Scientist: The target is a gamma carbonic anhydrase family protein from Planctomycetota, and the binder is a 74-residue minibinder.

Target sequence: MMANGWLVRERDAWVATTAVVTGDVDLMPDANVWYGSSLRGDEARITIGARTNIQDNCVVHCDPGEPIVVGEDCTIGHGAVLHGLRIGDRCLVGMNAVILQRSVIGDECLIGAGAVVTEGMQVPPRSVVLGVPGKIVRQVTPEEVASFRAAAKGYVDLALRTCGKLHERPL

Starting binder: MRLSLREQVEMALEAAEIGDGYARHPANPPERREFFAEQLERLQRIARAPDEELEAFLDAFNAAQEAFLERLRR

Here is the predicted structure of the unmutated complex.
């Protein structure tokens, strides 16, 4: 299994061979789940929106009766841990961020690297949340929203290129 | 419903421990390894601090996270 490229097509999404996706998990079209991530819909449903990337080594695990919905065109940075109820569309969640239970994050938010979105926190659209505990520190700028869209598109393109390389396996 | 400041630090520390383990793999670029190692080291110091000092340690940690975000924007 030392082939070039480690993503496989799972229905309409891309899933790394080292990722674990179990239970009730919906991956919408062009969602892409990367190396070593664990999505466990054992206790409730997990939905990952279209073109959203779940980068390396992320954990997504819901509590009983508390489904998780991640919107479309999001970037979930390396090592992020997601337990919240909802992340809106076109969000960027920084590396190693922790999204705690029952939190609700609106559209076009930036969650800083290493930030903790606290249990039950309500984050309005276009918020920047930083720190431990997480605090809303400013609004997201239009330039930042453009970069969020570019990042999500870039990861879809990367998934396509990575999967294509599997078809060119070295002999 | 609300986690204490101590509990939130402990959640962040657990994530940083896992992230550091992941980041040590040689395939990761140096800046990713540096981020996770620094994150872990800082959170370990914070976790050992007495409760009455947590807010001050976290203020410094949060300022560093803001600086990191600004470097990524260029």
């Amino acid at each position: 299994m030392m082939a070039n490229g480690w993503l496989v097509r799972e229905r309409d999404a891309w899933v790394a061979t080292t990722a674990v996706v179990t239970g009730d998990v919906d991956l919408m079209p062009d969602a892409n789940v990367w190396y070593g991530s664990s999505l466990r819909g054992d206790e409730a449903r997990i939905t990952i929106g279209a073109r959203t990337n779940i980068q390396d080594n992320c954990v997504v695990h819901c509590d009983p009766g508390e489904p998780i919905v991640v919107g479309e065109d999001c970037t979930i940075g390396h090592g992020a841990v997601l337990h919240g109820l909802r992340i809106g569309d076109r969000c960027l969640v920084g590396m190693n961020a922790v999204i705690l239970q029952r939190s609700v994050i609106g559209d076009e938010c930036l969650i800083g690297a290493g930030a903790v979105v606290t249990e039950g926190m309500q984050v309005p659209p276009r918020s920047v949340v930083l720190g431990v505990p997480g605090k809303i520190v400013r609004q997201v700028t239009p330039e930042e929203v453009a970069s969020f869209r570019a990042a999500a598109k870039g990861y879809v393109d990367l998934a396509l290129r990575t999967c294509g390389k599997l078809h060119e396996r070295p002999l | 419903m609300r986690l204490s400041l101590r509990e939130q630090v402990e959640m962040a520390l657990e994530a940083a421990e896992i992230g550091d383990g992941y980041a040590r793999h040689p395939a990761n670029p140096p800046e990713r390894r540096e981020f996770f190692a620094e994150q872990l080291e800082r959170l370990q110091r914070i976790a050992r601090a007495p409760d009455e000092e947590l807010e001050a340690f976290l203020d410094a940690f949060n300022a560093a996270q803001e600086a990191f975000l600004e470097r990524l924007r260029r």

Where do they meet?

Colleague: Mostly on target loops, where hydrophobic Met95, Leu100, Val132 and Pro133 accompany polar Asp56, His78 and Asn96. Target Leu130 contributes from a strand, and all three binder helices make contact. Every structure and binding effect here is computed rather than measured.

Scientist: Does Phe36Leu in the binder favour or disfavour binding?

Colleague: It is predicted to disfavour binding. Binder Phe36, in helix 2, rests against target His78, Met95 and Asn96. A smaller leucine may fill that space less well, though the variant cannot be placed reliably. The starting binder remains the working design.

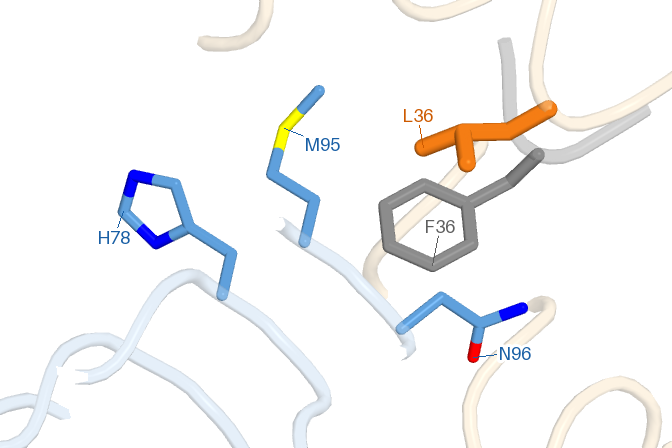
Phe36Leu laid onto the earlier pose near target His78, Met95 and Asn96, with the old side chain gray, the new one orange and target residues blue. Here and below, any dashes link polar atoms that lie close in one sampled model; some don't hold up in repeat predictions, and the text doesn't count them.

Scientist: Is the binder improved by Arg32Leu/Leu69Phe?

Colleague: It appears not; predicted binding worsens. In helix 2, binder Arg32 forms a salt bridge with target Asp56 and a hydrogen bond to His78, which a leucine side chain cannot do. In helix 3, Leu69 lies against target Leu110 and Leu130. The new pose is uncertain, and neither mutation can be blamed separately.

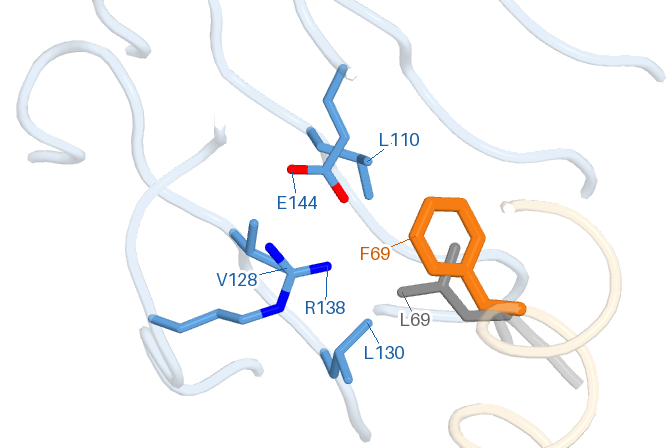
Leu69Phe with target Leu110, Val128, Leu130, Arg138 and Glu144.

Scientist: Does Arg32Leu/Asn62Glu make it a weaker binder?

Colleague: Yes, weaker in the prediction, with no dependable pose. Besides removing Arg32 again, it replaces helix 3's Asn62, which touches target Gly131 and hydrogen-bonds to the Val132 backbone. Glutamate is longer, charged and lacks the amide's hydrogen-bond donor, so either mutation could hurt.

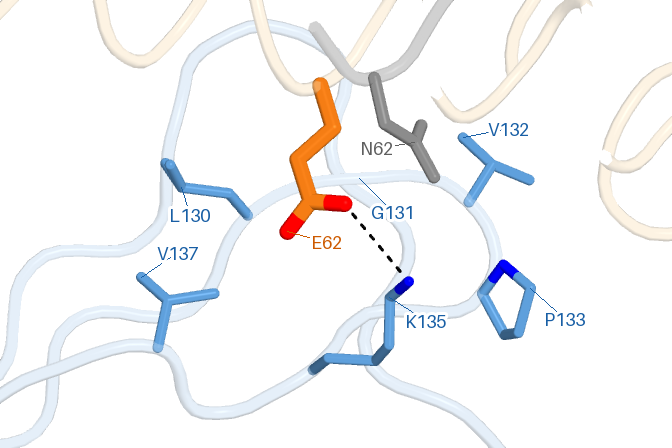
Asn62Glu with target Leu130, Gly131, Val132, Pro133, Lys135 and Val137.

Scientist: Would Phe35His/Glu70Gln count as affinity-maturing?

Colleague: No, it erodes modelled affinity. Binder Phe35, in helix 2, sits against target Met95 and Ala113, while Glu70 in helix 3 only grazes target Arg138. Histidine may be too polar for that hydrophobic spot, but the mutations come together and their new contacts are unresolved.

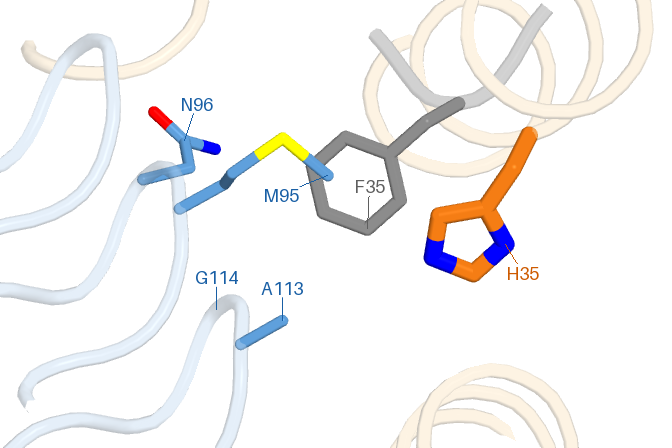
Phe35His laid onto the earlier pose, with target Met95, Asn96, Ala113 and Gly114.

Scientist: What is the expected outcome of Phe36Gln relative to the working design?

Colleague: Binding is likely impaired. A flexible, polar amide replaces the ring lying against target His78, Met95 and Asn96, and no clear binding arrangement emerges. Since leucine also fares worse, the starting binder seems to depend on that ring's broad surface.

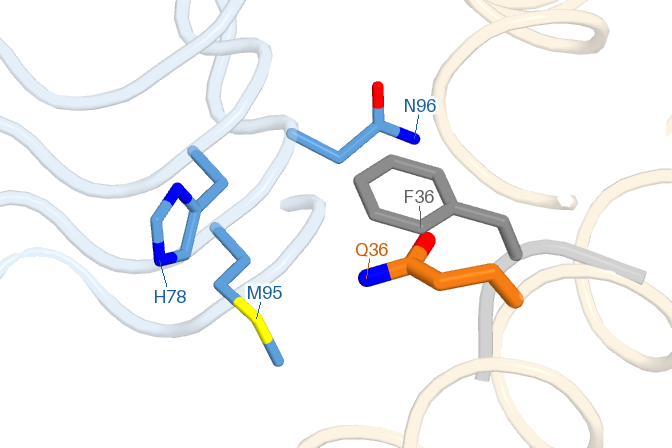
Phe36Gln laid onto the earlier pose, with target His78, Met95 and Asn96.

Scientist: Imagine a version differing only by Leu3Tyr/Phe61Val. How would its affinity compare?

Colleague: Its computed affinity is lower. Binder Leu3, in the opening loop, brushes target Leu100 and Glu119, and Phe61 in helix 3 just reaches target Val132. With no trustworthy pose for the variant, these faint contacts don't explain the loss.

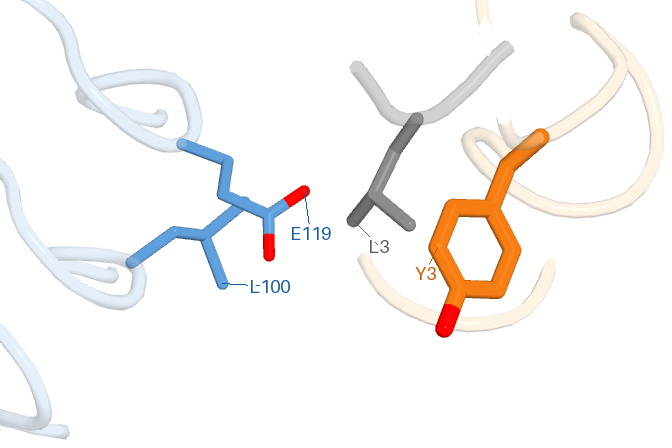
Leu3Tyr laid onto the earlier pose, with target Leu100 and Glu119.

Scientist: Is binding favoured or disfavoured by Arg2Glu/Phe36Leu?

Colleague: Disfavoured, the prediction says. Binder Arg2, in the loop, skims target Glu119, so a glutamate there might be repelled, though its placement is uncertain. Phe36Leu removes the ring from target His78, Met95 and Asn96, and already fares worse alone.

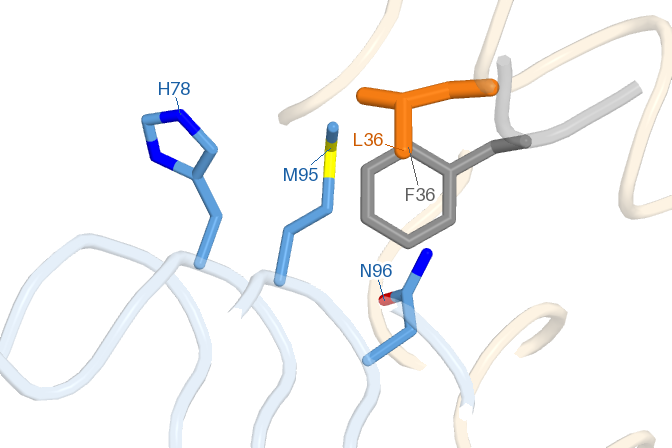
Phe36Leu with target His78, Met95 and Asn96.

Scientist: Does Gln8Ser/Val9Phe improve the binder?

Colleague: Apparently not; modelled binding worsens. In helix 1, Gln8 lightly touches target Val116, Thr118, Val132 and Pro133, and Val9 grazes that same Val132. Shrinking one side chain while enlarging its neighbour may spoil the fit, but there is no reliable pose to confirm it.

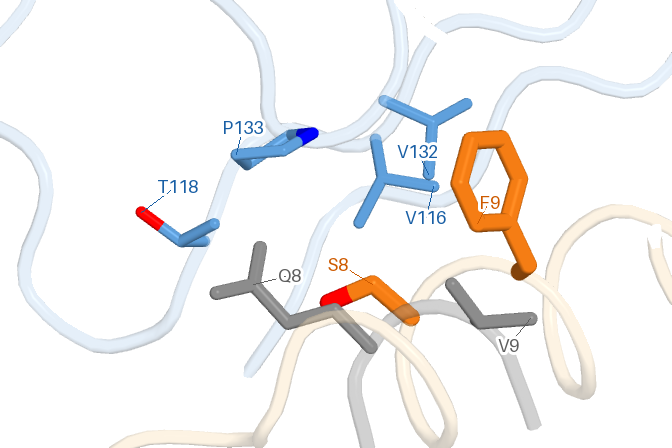
Gln8Ser/Val9Phe with target Val116, Thr118, Val132 and Pro133.

Scientist: Does Ala16Leu/Phe68Asn weaken binding?

Colleague: Yes, it is predicted to. Binder Ala16 in helix 1 hardly reaches target Asn96, and Phe68 in helix 3 has no lasting target contact. The variant's position is unresolved, so the contacts offer little explanation. The binder's own packing might suffer.

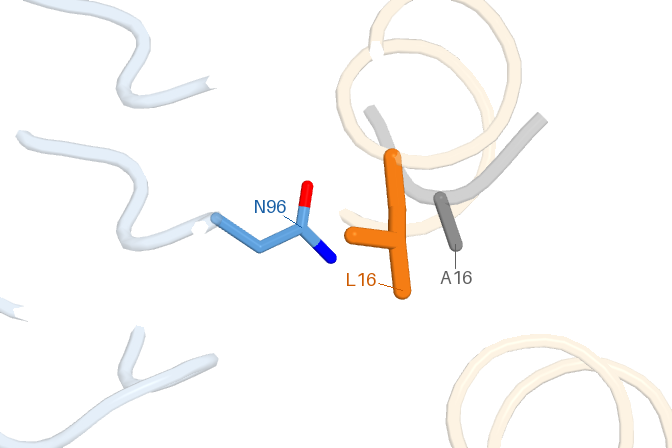
Ala16Leu laid onto the earlier pose, with target Asn96.

Scientist: Would Gln39Asp be an affinity-maturing mutation?

Colleague: No, it erodes predicted affinity and leaves the pose in doubt. Binder Gln39, in helix 2, makes glancing contact with target Asn96 and Gly114. Aspartate is shorter and charged, and may be costly to shield from water beside these neutral residues.

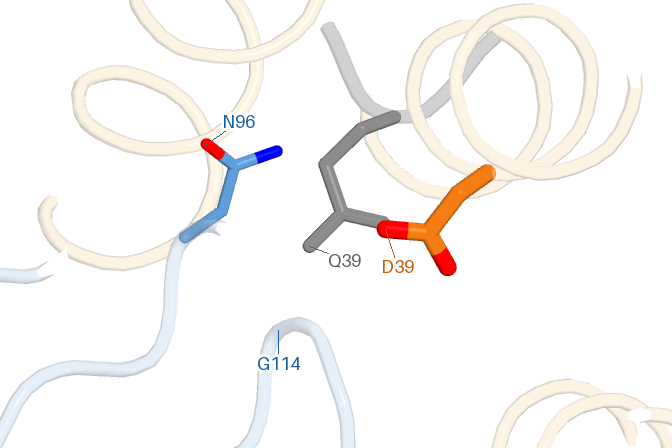
Gln39Asp with target Asn96 and Gly114.

Scientist: What should we expect from Phe36Leu/Leu69Tyr, relative to the working design?

Colleague: Binding is likely improved, and this becomes the working design. Binder Leu36 keeps target Met95 but gives up His78 and Asn96. Tyr69 retains the packing against target Leu110 and Leu130, adds Gly112 and hydrogen-bonds to the Ala113 backbone. Elsewhere, binder Gln8, Met11 and Ala15 gain contact with target Val116, Val98 and Asn96 respectively, while binder Arg32 lets go of target His78, and binder Phe35 of target Met95.

Since Phe36Leu alone fares worse, Leu69Tyr makes the difference, plausibly because its ring covers the leucines while its hydroxyl can reach the backbone. Whether Leu36 helps alongside it is unknown.

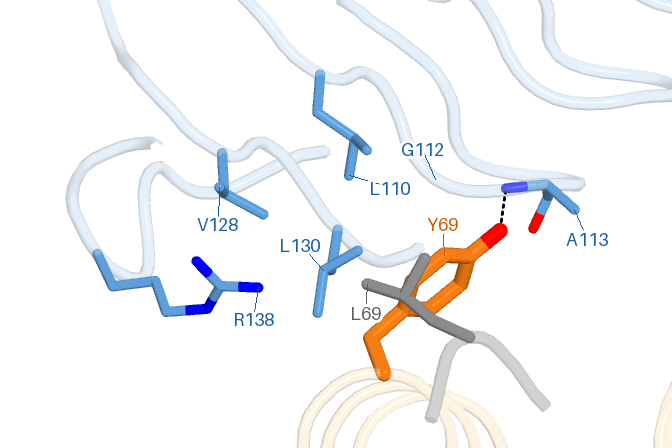
Leu69Tyr with target Leu110, Gly112, Ala113, Val128, Leu130 and Arg138.

Scientist: Suppose only Ile18Ala is added. How would affinity compare?

Colleague: Predicted affinity is higher, so the mutation is kept. In helix 1, Ile18 only brushes target Asn57, whereas Ala18 hydrogen-bonds to it through the binder's backbone. The smaller side chain may let the helix approach more closely.

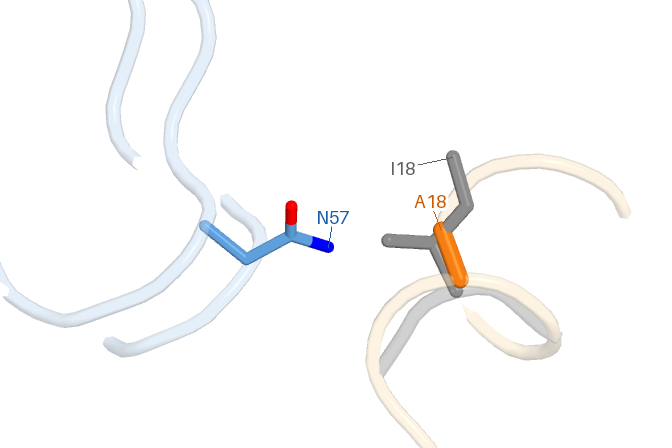
Ile18Ala with target Asn57.

Scientist: Does Phe61Ser favour or disfavour binding?

Colleague: It disfavours modelled binding, so Phe61 stays. In the working design that ring now rests on target Val132, whereas serine makes no stable contact. Binder Glu66 gains target Val137, but binder Gln8 and Gln65 lose target Val116 and Gly112 respectively. A small polar residue probably leaves this hydrophobic patch poorly covered.

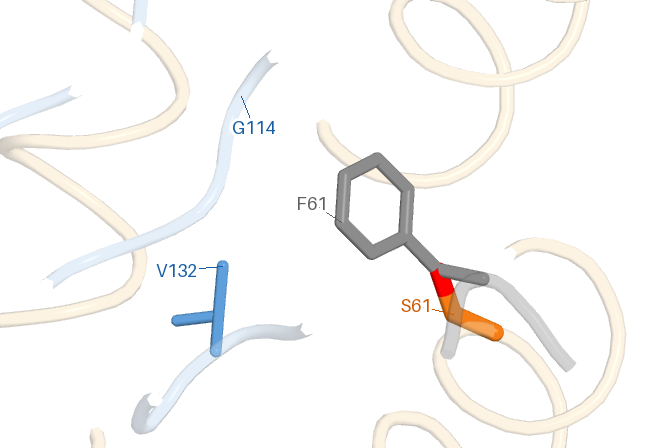
Phe61Ser with target Gly114 and Val132.

Scientist: Is the working design improved by Leu3Tyr?

Colleague: It appears so in the prediction, and Tyr3 is carried forward. Binder Leu3 touches target Leu100 and hydrogen-bonds through its own backbone to target Glu119. Tyr3 lacks that bond but lies against both residues, perhaps gaining from its broader surface. This casts suspicion on Phe61Val in the earlier pairing, although the surrounding sequence also differs.

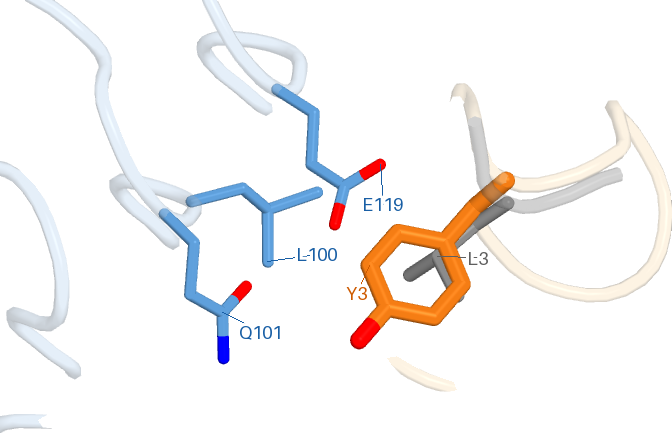
Leu3Tyr with target Leu100, Gln101 and Glu119.

Scientist: Does Phe61Leu/Arg73Met make it a weaker binder?

Colleague: Yes, computed binding is weaker, and neither is kept. In helix 3, Met73 removes a positive charge near target Arg138 and touches target Glu144, which looks helpful. But Leu61 scarcely reaches target Val132, where phenylalanine sits snugly. That loss may dominate, in keeping with the serine and valine designs, though this pair doesn't isolate it.

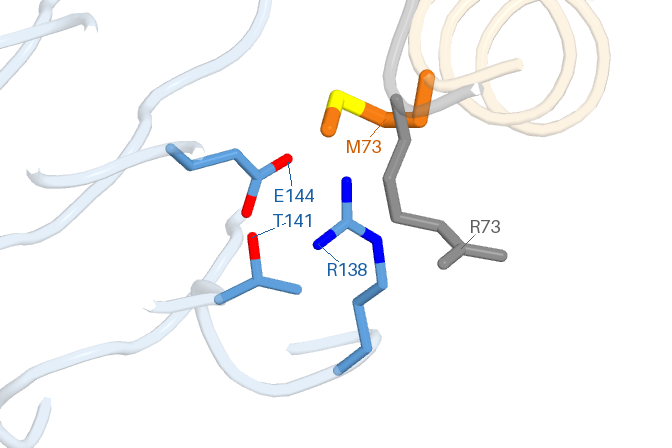
Arg73Met with target Arg138, Thr141 and Glu144.

Scientist: Would Gln8Ile/Glu14Arg be considered affinity-maturing?

Colleague: Yes, it matures predicted affinity, and both helix 1 mutations join the working design. Ile8 keeps glutamine's contact with target Val116 and adds Pro133, a patch suited to a branched hydrophobic side chain. Position 14 has no persistent target contact before or after, but its charge reversal could still matter, so neither mutation gets sole credit.

Binder Ala12 and Glu66 also gain contact with target Val132 and Val137 respectively. Binder Gln39 takes over a hydrogen bond to the target Ala113 backbone from Gln65, which also leaves target Leu130, and binder Arg2 loses its backbone bond to target Glu119.

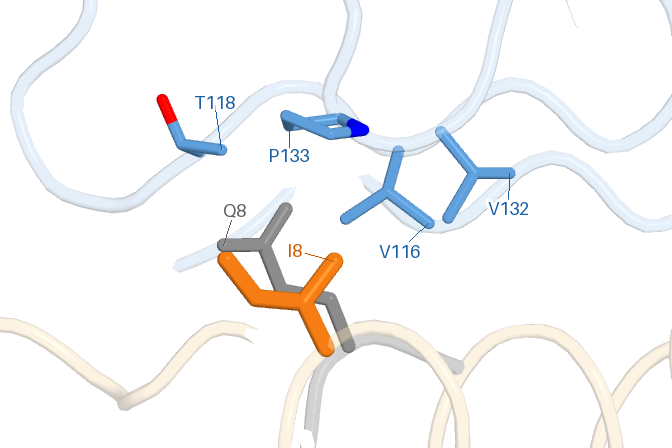
Gln8Ile with target Val116, Thr118, Val132 and Pro133.

Scientist: Which design is best overall?

Colleague: This one, carrying Leu3Tyr/Gln8Ile/Glu14Arg/Ile18Ala/Phe36Leu/Leu69Tyr. It is predicted to bind far better than the start, with a confidently modelled interface.

Final binder: MRYSLREIVEMALRAAEAGDGYARHPANPPERREFLAEQLERLQRIARAPDEELEAFLDAFNAAQEAFYERLRR

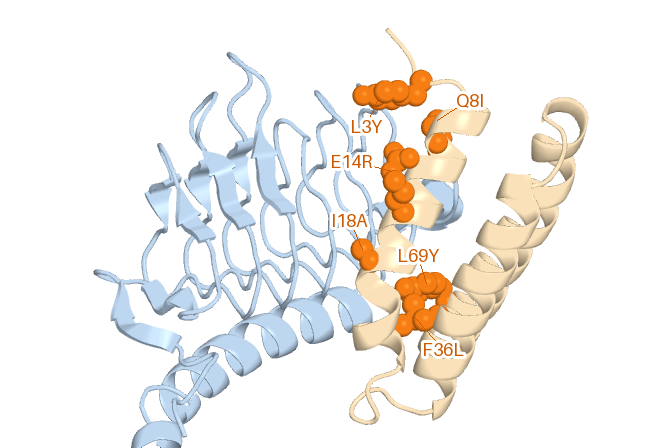
The whole final complex, with the target pale blue, the binder pale orange and side chains that differ from the start as orange spheres.

Scientist: So what does this target want from a binder?

Colleague: The predictions favour hydrophobic cover combined with hydrogen bonds to exposed loop backbone. Binder Tyr69 supplies both, at target Leu110, Leu130 and Ala113. Binder Phe61, Leu58 and Ala12 gather around target Val132, binder Ile8 and Leu5 meet target Pro133, and binder Tyr3 and Met11 cover target Leu100. Neutral amides at binder positions 39 and 62 bond to the backbone of target Ala113 and Val132, and a small residue is favoured at 18.

They argue against shrinking Phe61 or putting aspartate at 39. Position 36 needs a hydrophobic side chain for target Met95, with leucine succeeding only alongside Tyr69. Replacing Arg32, Phe35 or Asn62 in the starting binder also looks risky, though that evidence comes only from paired mutations.